The nanobody covers a largely helical surface of the bacterial cell division protein ZapA, where a hydrophobic patch is bordered by lysines, arginines and a few acidic side chains. Every structure and binding effect described here is inferred by computation, not observed in an experiment.

ZapA sequence: MEIRYSNTETRMYYHKVVGKVFKILPISEDFPETVNHYIYDLIGELHGSLGMLSKKSDKVCLMSVINYLNHLIETDCSAGDLKSTVFECIRLVKILAGEDT

Starting nanobody: QVQLQESGGGLVQAGGSLRLSCTASGRTDGIYWTGWFRQAPGKEREFVATVSGSGEYTDYADSVKGRFTISRDNAKNTVYLQMNSLKPEDTAVYYCAALVEIDTPTDEFDYYWGQGTQVTVSS

Predicted starting complex, target first:
């Protein structure tokens, strides 16, 4: 597949995705049911973003994020499990945003 | 650890402006993202705006786009929310929250938020 997006455009998008994953935490504080709707919508957006990624390893990374987020809505996670899962998602999205370290 | 303190809330007439501040103290060098959220009585907490640690990336809720501006001053460890053209439906307690990278080599995170500041917009 031909690259349809520049590396810069892709990095910019996944920087914004970090912020979107972060929002799960404040939303979940008082209304766990509302956060599931937000997560569901985010999963759909991330599926749509797979075409921005050309490397197989990046696609696997994004699929791992999607799988973690699906786990959050399919399971009644404790607040601690939700927090640790969100942090793992953020680590993975940092890779897609081009933040190596 | 990081402490966040909101300020700048108050009573303002519709059409007016306020600037909220979120000042971070403690180990602030790891702040990765900061956001503003609000909660009106009897309503769910909703997203208002976020800004990255560099200030380069921002996002806004549709309900505030064009009226609110988030910015940061890293020298003061402060994130601002400039609120213009205020409406009665903007009445809420406004909270800031920060995603912090605790240990840069290990990519460990934590998350903090403040106690909130009341904004009341009268008609």
């Amino acid at each position: 597949m031909e690259i349809r997006y520049s590396n810069t455009e892709t990095r910019m998008y996944y920087h914004k995705v970090v912020g979107k994953v972060f929002k799960i935490l404040p939303i979940s504080e008082d209304f766990p049911e509302t956060v599931n709707h937000y997560i569901y919508d985010l999963i759909g957006e991330l599926h749509g973003s797979l075409g921005m990624l050309s490397k197989k390893s990046d696609k696997v990374c994004l699929m791992s994020v999607i799988n973690y987020l699906n786990h959050l809505i399919e399971t009644d996670c404790s607040a601690g499990d939700l927090k640790s899962t969100v942090f793992e998602c953020i680590r993975l999205v940092k890779i897609l945003a081009g933040e190596d370290t | 650890q990081v402490q966040l303190q909101e300020s700048g809330g108050g009573l303002v007439q519709a059409g007016g402006s306020l600037r909220l501040s979120c000042t971070a103290s403690g180990r602030t060098d790891g702040i990765y993202w900061t956001g503003w959220f609000r909660q009106a009585p009897g309503k769910e907490r909703e997203f208002v705006a976020t800004v990255s640690g560099s200030g380069e990336y921002t996002d806004y809720a549709d309900s505030v786009k064009g009226r609110f501006t988030i910015s940061r001053d890293n020298a003061k460890n402060t994130v601002y929310l400039q609120m213009n053209s205020l409406k009665p439906e903007d009445t809420a307690v406004y909270y800031c929250a920060a995603l912090v990278e605790i240990d840069t080599p290990t990519d460990e995170f934590d998350y903090y938020w403040g106690q909130g500041t009341q904004v009341t917009v009268s008609s």

Residues are numbered sequentially along each chain, not by an antibody scheme. Each candidate is made by editing the current lead, initially the starting nanobody, and is compared with it.

What happens when Thr58 to Asp and Asp59 to Pro in CDR2 accompany Thr104 to Ser in CDR3?

Result: Computed binding goes down sharply, and no reliable complex emerges. Asp59 pairs with ZapA's Lys23 in the lead, while Thr58 only grazes the target and Thr104 has no lasting contact. Proline removes that salt bridge and may strain the backbone, but no edit is isolated.

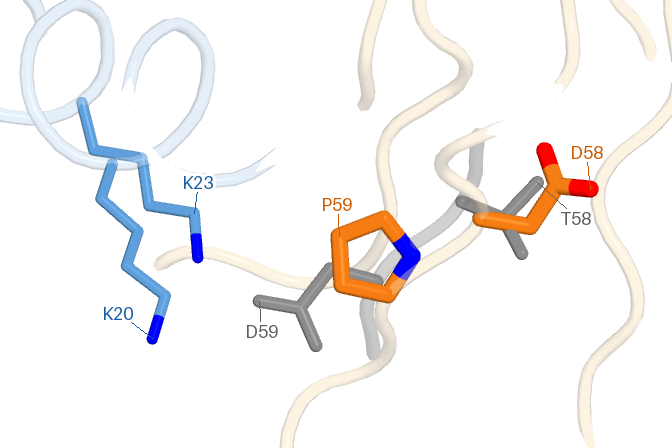
Asp59 to Pro and Thr58 to Asp on the earlier pose, with old side chains gray, new ones orange, and target Lys20 and Lys23 blue. Only one of the repeated predictions is pictured each time, with dashes for its possible hydrogen bonds; a bond that most other predictions lack is treated as absent in the text.

How does Trp33 to Ser in CDR1 fare?

Result: This candidate is a far poorer predicted binder, with uncertain placement. The tryptophan lies against ZapA's His15, Lys16, Val18, Gly19 and Phe22. Serine is probably too small to cover that stretch of helix.

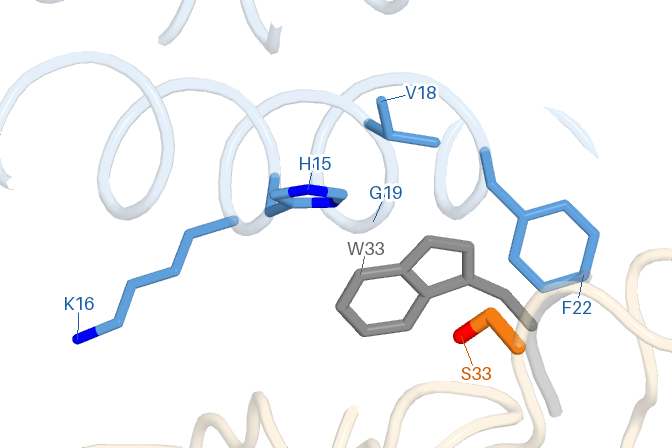
Trp33 to Ser beside target His15, Val18 and Phe22.

What about Trp33 to Arg?

Result: The edit is predicted to impair binding. Arginine hydrogen-bonds to ZapA's His15 but gives up the ring's broad packing, and binder Asp59 loses its salt bridge. A polar contact seems a poor exchange for a flat aromatic face.

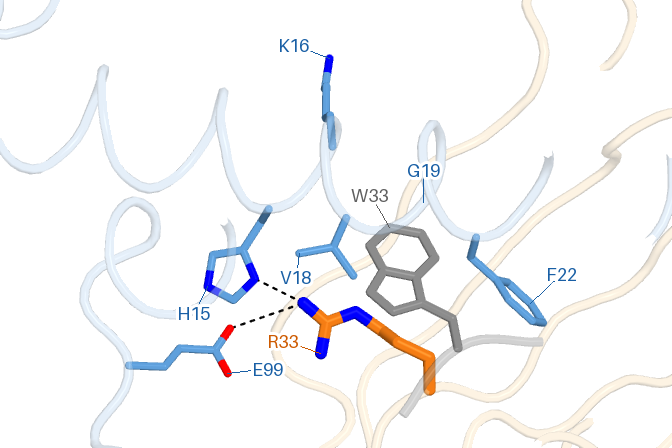
Trp33 to Arg beside target His15, Val18 and Phe22.

What does Phe109 to Val do in CDR3?

Result: Computed binding falls steeply, leaving no dependable pose. Phe109 nestles against ZapA's Phe87, Ile90 and Arg91. Valine is also hydrophobic, but likely lacks the reach to span them.

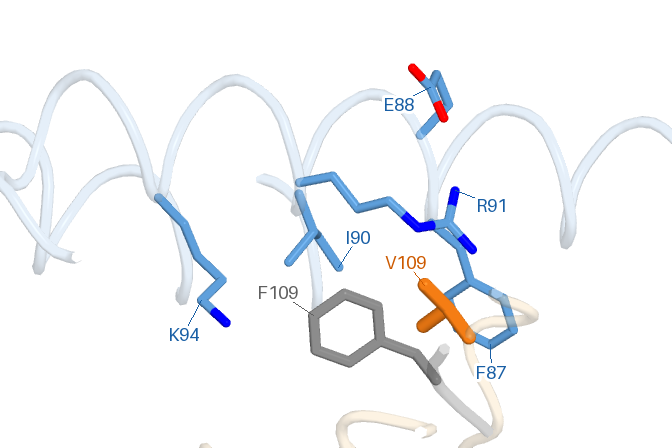
Phe109 to Val on the earlier pose, near target Phe87, Ile90 and Arg91.

How do Tyr32 to His, Thr58 to Ser and Tyr111 to Leu, one in each CDR, work together?

Result: The candidate scores far below the current lead and cannot be placed reliably. In the lead, Tyr32 touches ZapA's Val18 and Lys94 and hydrogen-bonds to its Glu99; Tyr111 touches target Leu25 and hydrogen-bonds to Glu29. Disturbing either set could contribute.

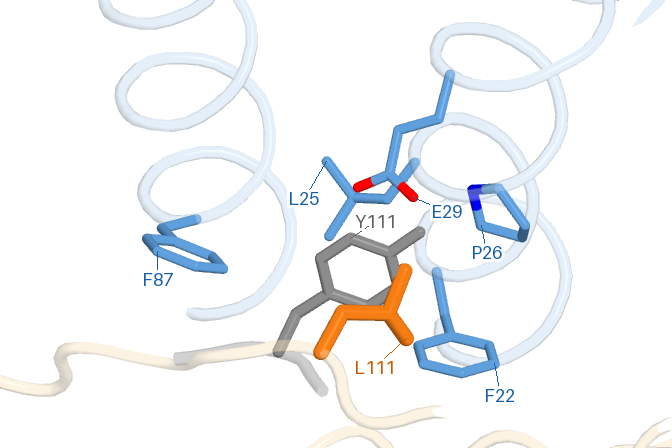
Tyr111 to Leu near target Phe22, Leu25 and Glu29.

What follows from Glu101 to Asp, Ile102 to Val and Asp110 to Glu, all in CDR3?

Result: Computed binding is essentially unchanged, and the edits are not kept. Position 101 still pairs with ZapA's Lys94, position 110 still pairs with its Lys83, and 102 remains without a stable partner. These salt bridges appear to tolerate either length of acid.

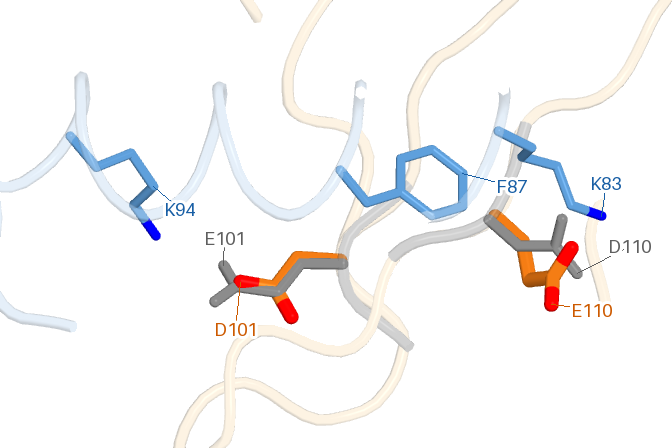
Asp110 to Glu and Glu101 to Asp with target Lys83, Phe87 and Lys94.

Where do Trp33 to Tyr, Asp59 to Gly and Tyr111 to Trp leave the design?

Result: Together they are predicted to diminish binding greatly, and the pose becomes uncertain. Glycine cannot form the salt bridge to ZapA's Lys23, while the rings facing target Val18 and Leu25 change size. Keeping both positions aromatic is not enough in this combination.

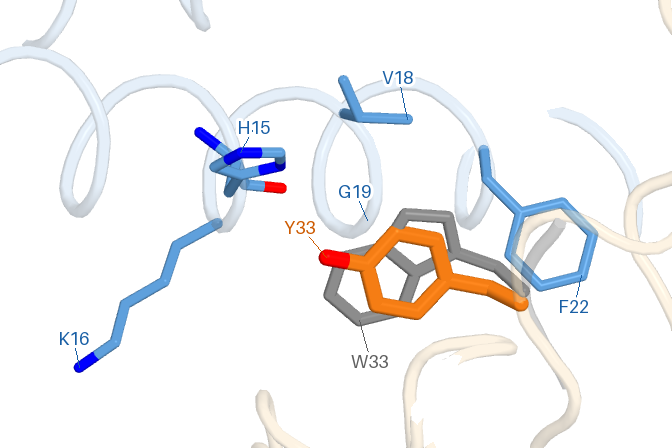
Trp33 to Tyr on the earlier pose, near target His15, Val18 and Phe22.

What if Trp33 to Tyr comes with Thr106 to Tyr and Phe109 to Gly?

Result: This is a poorer predicted binder, again without a trustworthy pose. Thr106 only brushes ZapA's Arg91, whereas Trp33 and Phe109 both pack broadly. Shrinking one ring and deleting the other plausibly costs packing, though the effects cannot be separated.

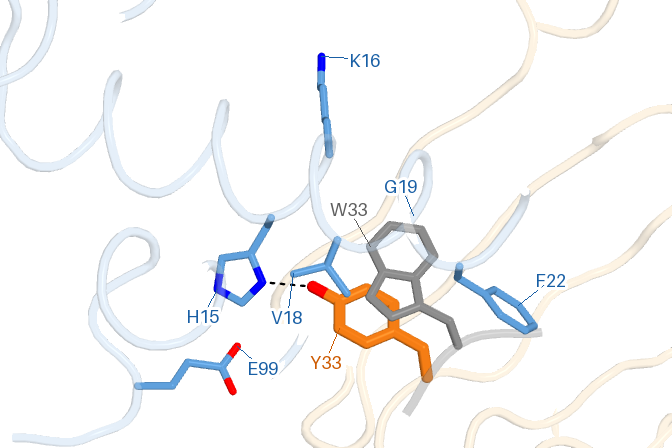
Trp33 to Tyr beside target His15, Val18 and Phe22.

How does Thr106 to Arg in CDR3 fare alone?

Result: It is predicted to improve binding, and this candidate becomes the current lead. Threonine's light touch on ZapA's Arg91 gives way to an arginine with no persistent contact. Elsewhere, framework Gln39 gains a hydrogen bond to target Asp30, but the local contacts do not explain the gain.

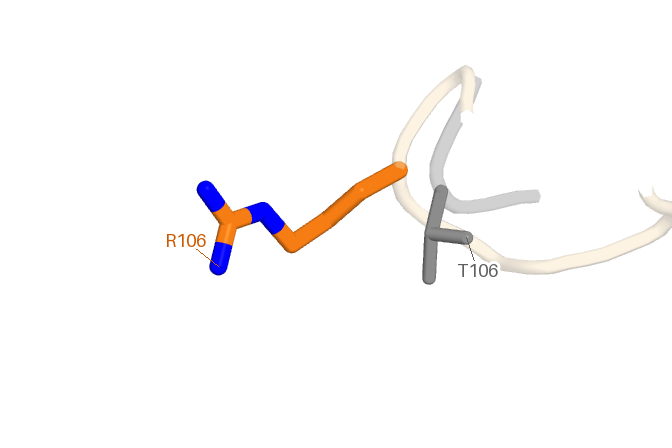
Thr106 to Arg, with no target residue close enough to draw.

What comes of Tyr57 to Phe in CDR2 with Leu99 to Asp and Tyr111 to Asn in CDR3?

Result: Computed binding drops heavily, with no credible complex. In the lead, Tyr57 rests on ZapA's Met12, His15 and Lys16, while Leu99 and Tyr111 both meet its Phe22 and Phe87. A charge at 99 may be costly to bury, although the other edits could share responsibility.

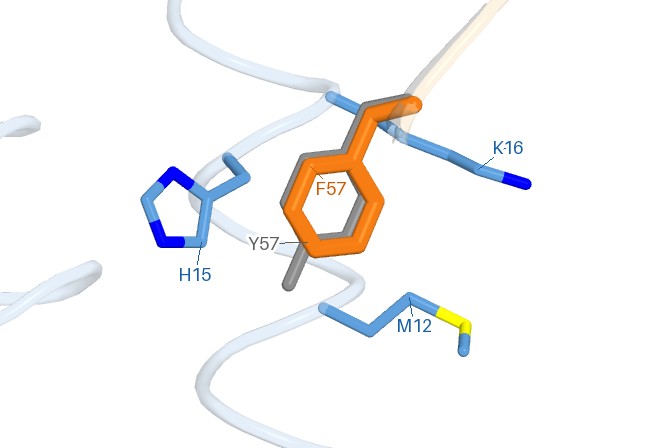
Tyr57 to Phe on the earlier pose, near target Met12, His15 and Lys16.

What is the effect of Glu56 to Ile in CDR2?

Result: The candidate scores below the current lead. Neither side chain holds a steady contact with ZapA, so the contacts offer no explanation.

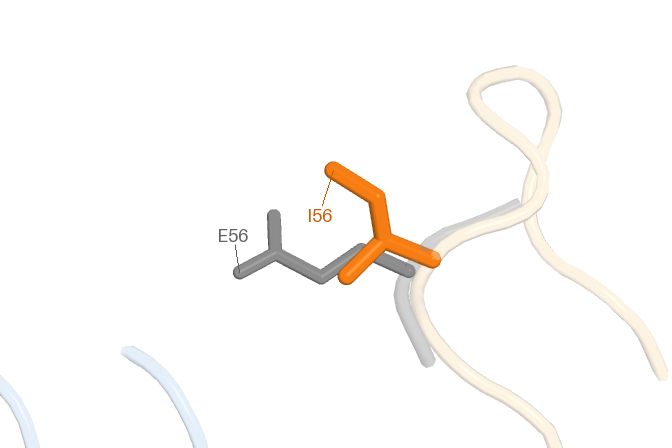
Glu56 to Ile, with no target residue near enough to show.

How does the design respond to Leu99 to Pro?

Result: The edit is predicted to impair binding severely, and the placement is unreliable. Leucine fits against ZapA's Phe22, Phe87 and Ile90. Proline probably fills this hydrophobic patch less well, and may distort the base of CDR3.

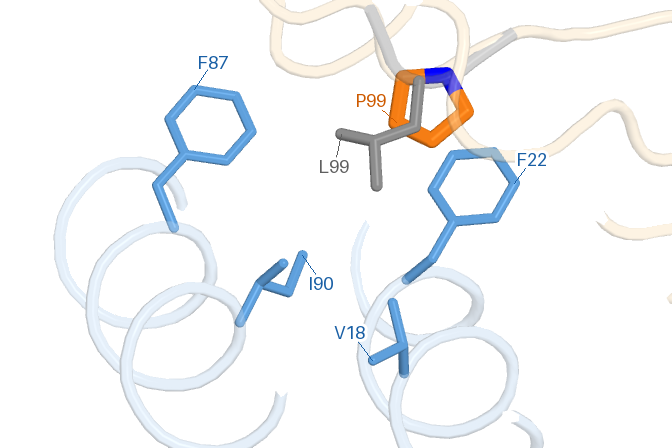
Leu99 to Pro on the earlier pose, near target Phe22, Phe87 and Ile90.

What does Asp107 to Trp do in CDR3?

Result: Computed binding holds about level, and the current lead stays. Aspartate has a salt bridge to ZapA's Lys94, plus packing and a backbone hydrogen bond with its Arg91. Tryptophan merely skims target Arg91 and Thr101, suggesting that those interactions add little overall.

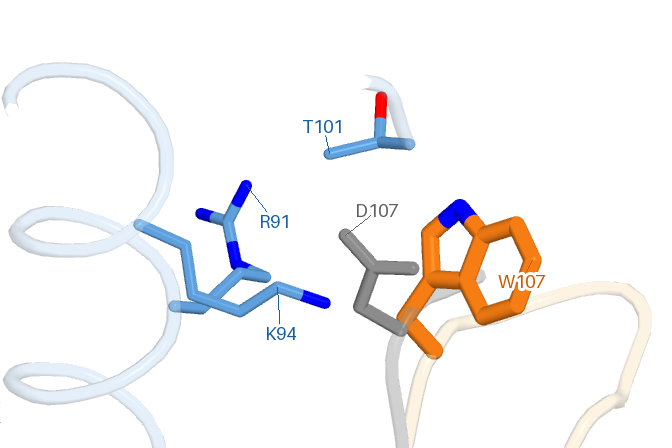
Asp107 to Trp near target Arg91, Lys94 and Thr101.

How do Trp33 to Ser, Phe109 to Glu and Tyr111 to Asp fare together?

Result: They make a much poorer predicted binder with no settled pose. The edits remove rings that cover ZapA's Val18, Phe22, Phe87 and Ile90. Trp33 to Ser is very damaging alone, so this candidate says little about the other two edits.

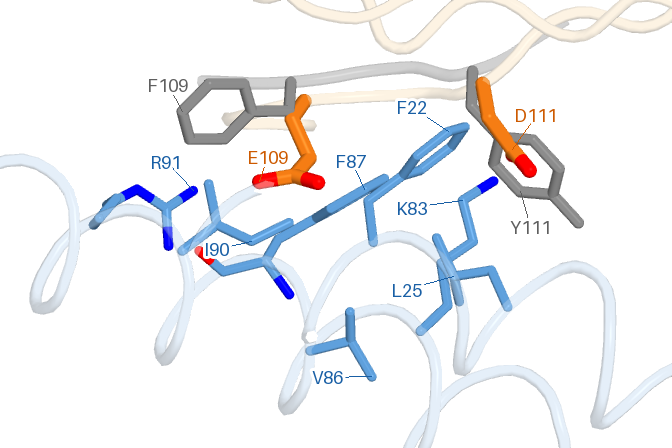
Tyr111 to Asp and Phe109 to Glu on the earlier pose, near target Phe22, Lys83 and Phe87.

What happens with Gly53 to Ser in CDR2, plus Asp107 to Gly and Tyr111 to Asp?

Result: The combination is predicted to boost binding greatly, and all three edits enter the current lead. Unlike the glycine, Ser53 engages ZapA's Asp100, through side-chain and backbone hydrogen bonds, and binder Ser54 adds a backbone bond there. Gly107 gives up the salt bridge to target Lys94 and only brushes Arg91.

Asp111 loses tyrosine's contacts with ZapA's Leu25 and Glu29, but stays against its Phe22 and Phe87 and gains a salt bridge to its Lys83. Framework Arg45 now pairs with target Glu29, while binder Glu44 and Thr50 lose contacts. Better polar pairing may explain the gain, though no single edit can claim it.

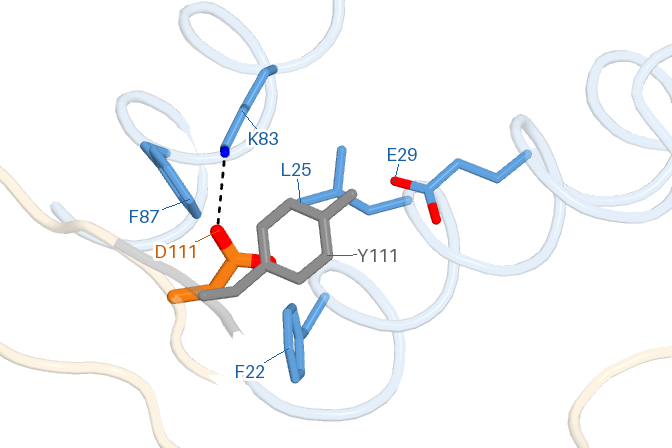
Tyr111 to Asp among target Phe22, Leu25, Glu29, Lys83 and Phe87.

What does Asp111 to Ser do?

Result: Computed binding goes down sharply. Serine only grazes ZapA's Leu25, Lys83 and Phe87, losing the salt bridge and firmer packing, and framework hydrogen bonds to target Asp30 disappear. Binder Asp59 pairs with target Lys23, apparently without compensating. This suggests that a short side chain at 111 needs the negative charge.

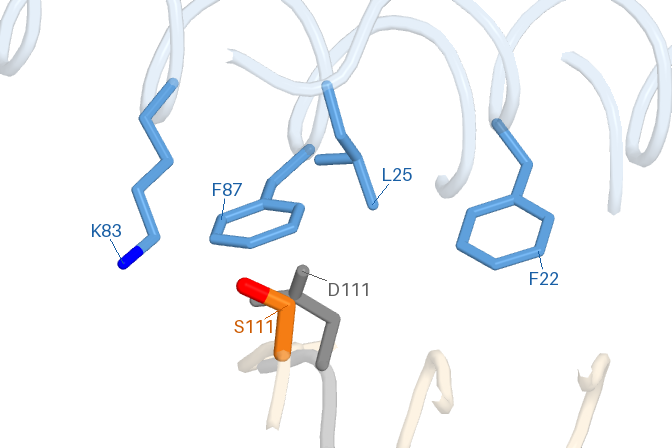
Asp111 to Ser near target Phe22, Lys83 and Phe87.

How does Leu99 to Arg fare?

Result: It scores far below the current lead, and no convincing complex forms. Leucine touches ZapA's Phe22 and Ile90 in this lead. A long, charged replacement probably suits those nonpolar neighbours badly, consistent with the earlier candidate carrying aspartate here.

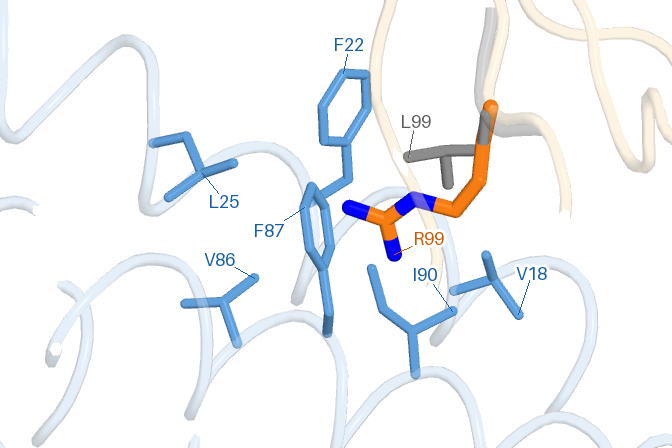
Leu99 to Arg on the earlier pose, near target Phe22, Phe87 and Ile90.

What follows from Arg106 to Ser?

Result: Predicted binding stays about the same, so arginine is retained. Both residues barely reach ZapA's Arg91. Despite the earlier gain at this position, the current lead does not seem to depend on its positive charge.

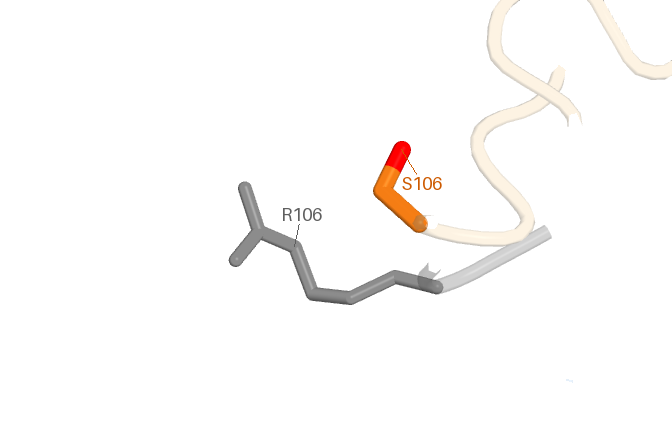
Arg106 to Ser, with no target residue within drawing range.

What is the effect of Ser54 to Thr in CDR2?

Result: Computed binding hardly moves, and serine stays. Threonine still rests against ZapA's Asp100 but loses serine's hydrogen bonds to it. Those bonds may be dispensable when neighbouring binder residues engage the same aspartate.

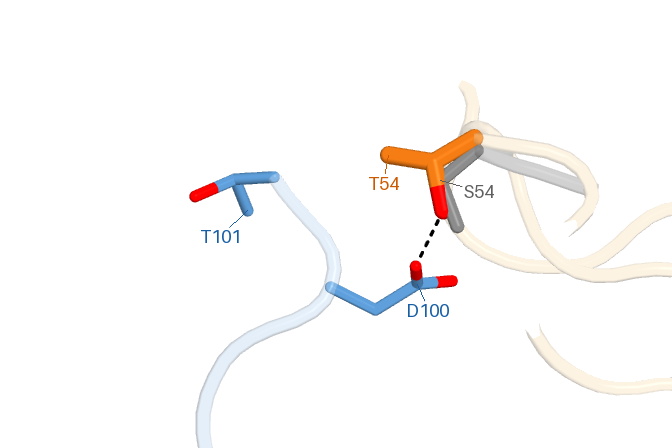
Ser54 to Thr beside target Asp100 and Thr101.

The best design overall carries Gly53 to Ser, Thr106 to Arg, Asp107 to Gly and Tyr111 to Asp. It is a far better predicted binder than the start, with a confidently modelled interface.

Final nanobody: QVQLQESGGGLVQAGGSLRLSCTASGRTDGIYWTGWFRQAPGKEREFVATVSSSGEYTDYADSVKGRFTISRDNAKNTVYLQMNSLKPEDTAVYYCAALVEIDTPRGEFDDYWGQGTQVTVSS

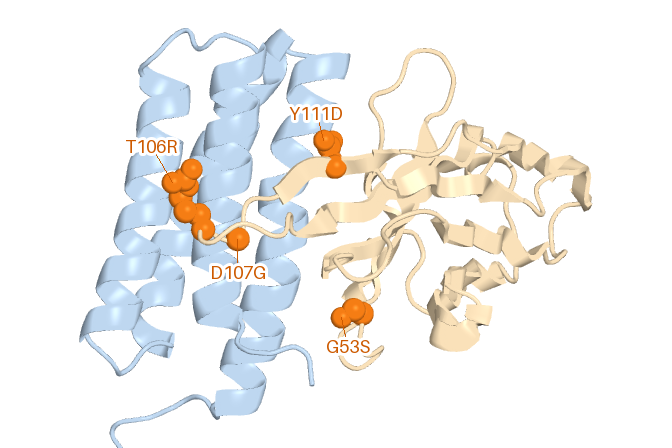
The final complex, with ZapA pale blue, the nanobody pale orange and side chains that differ from the start as orange spheres.

The predictions favor a binder that covers ZapA's Val18, Phe22, Phe87 and Ile90 with a broad aromatic ring at 33, leucine at 99 and phenylalanine at 109. Around this core, they favor an acid at 111 facing target Lys83, and accept either acid at 110 and 101, opposite target Lys83 and Lys94 respectively. The best model also sets CDR2 serines against target Asp100, and framework Gln39 and Arg45 against the acidic edge at target Glu29 and Asp30, though their separate worth is unproven.

Binder positions 54, 106 and 107 allow some variation. The edits to avoid, on these predictions, are those that shrink the rings at 33 or 109, put charge at 33 or 99, place proline at 99, or trade Asp111 for a small neutral residue.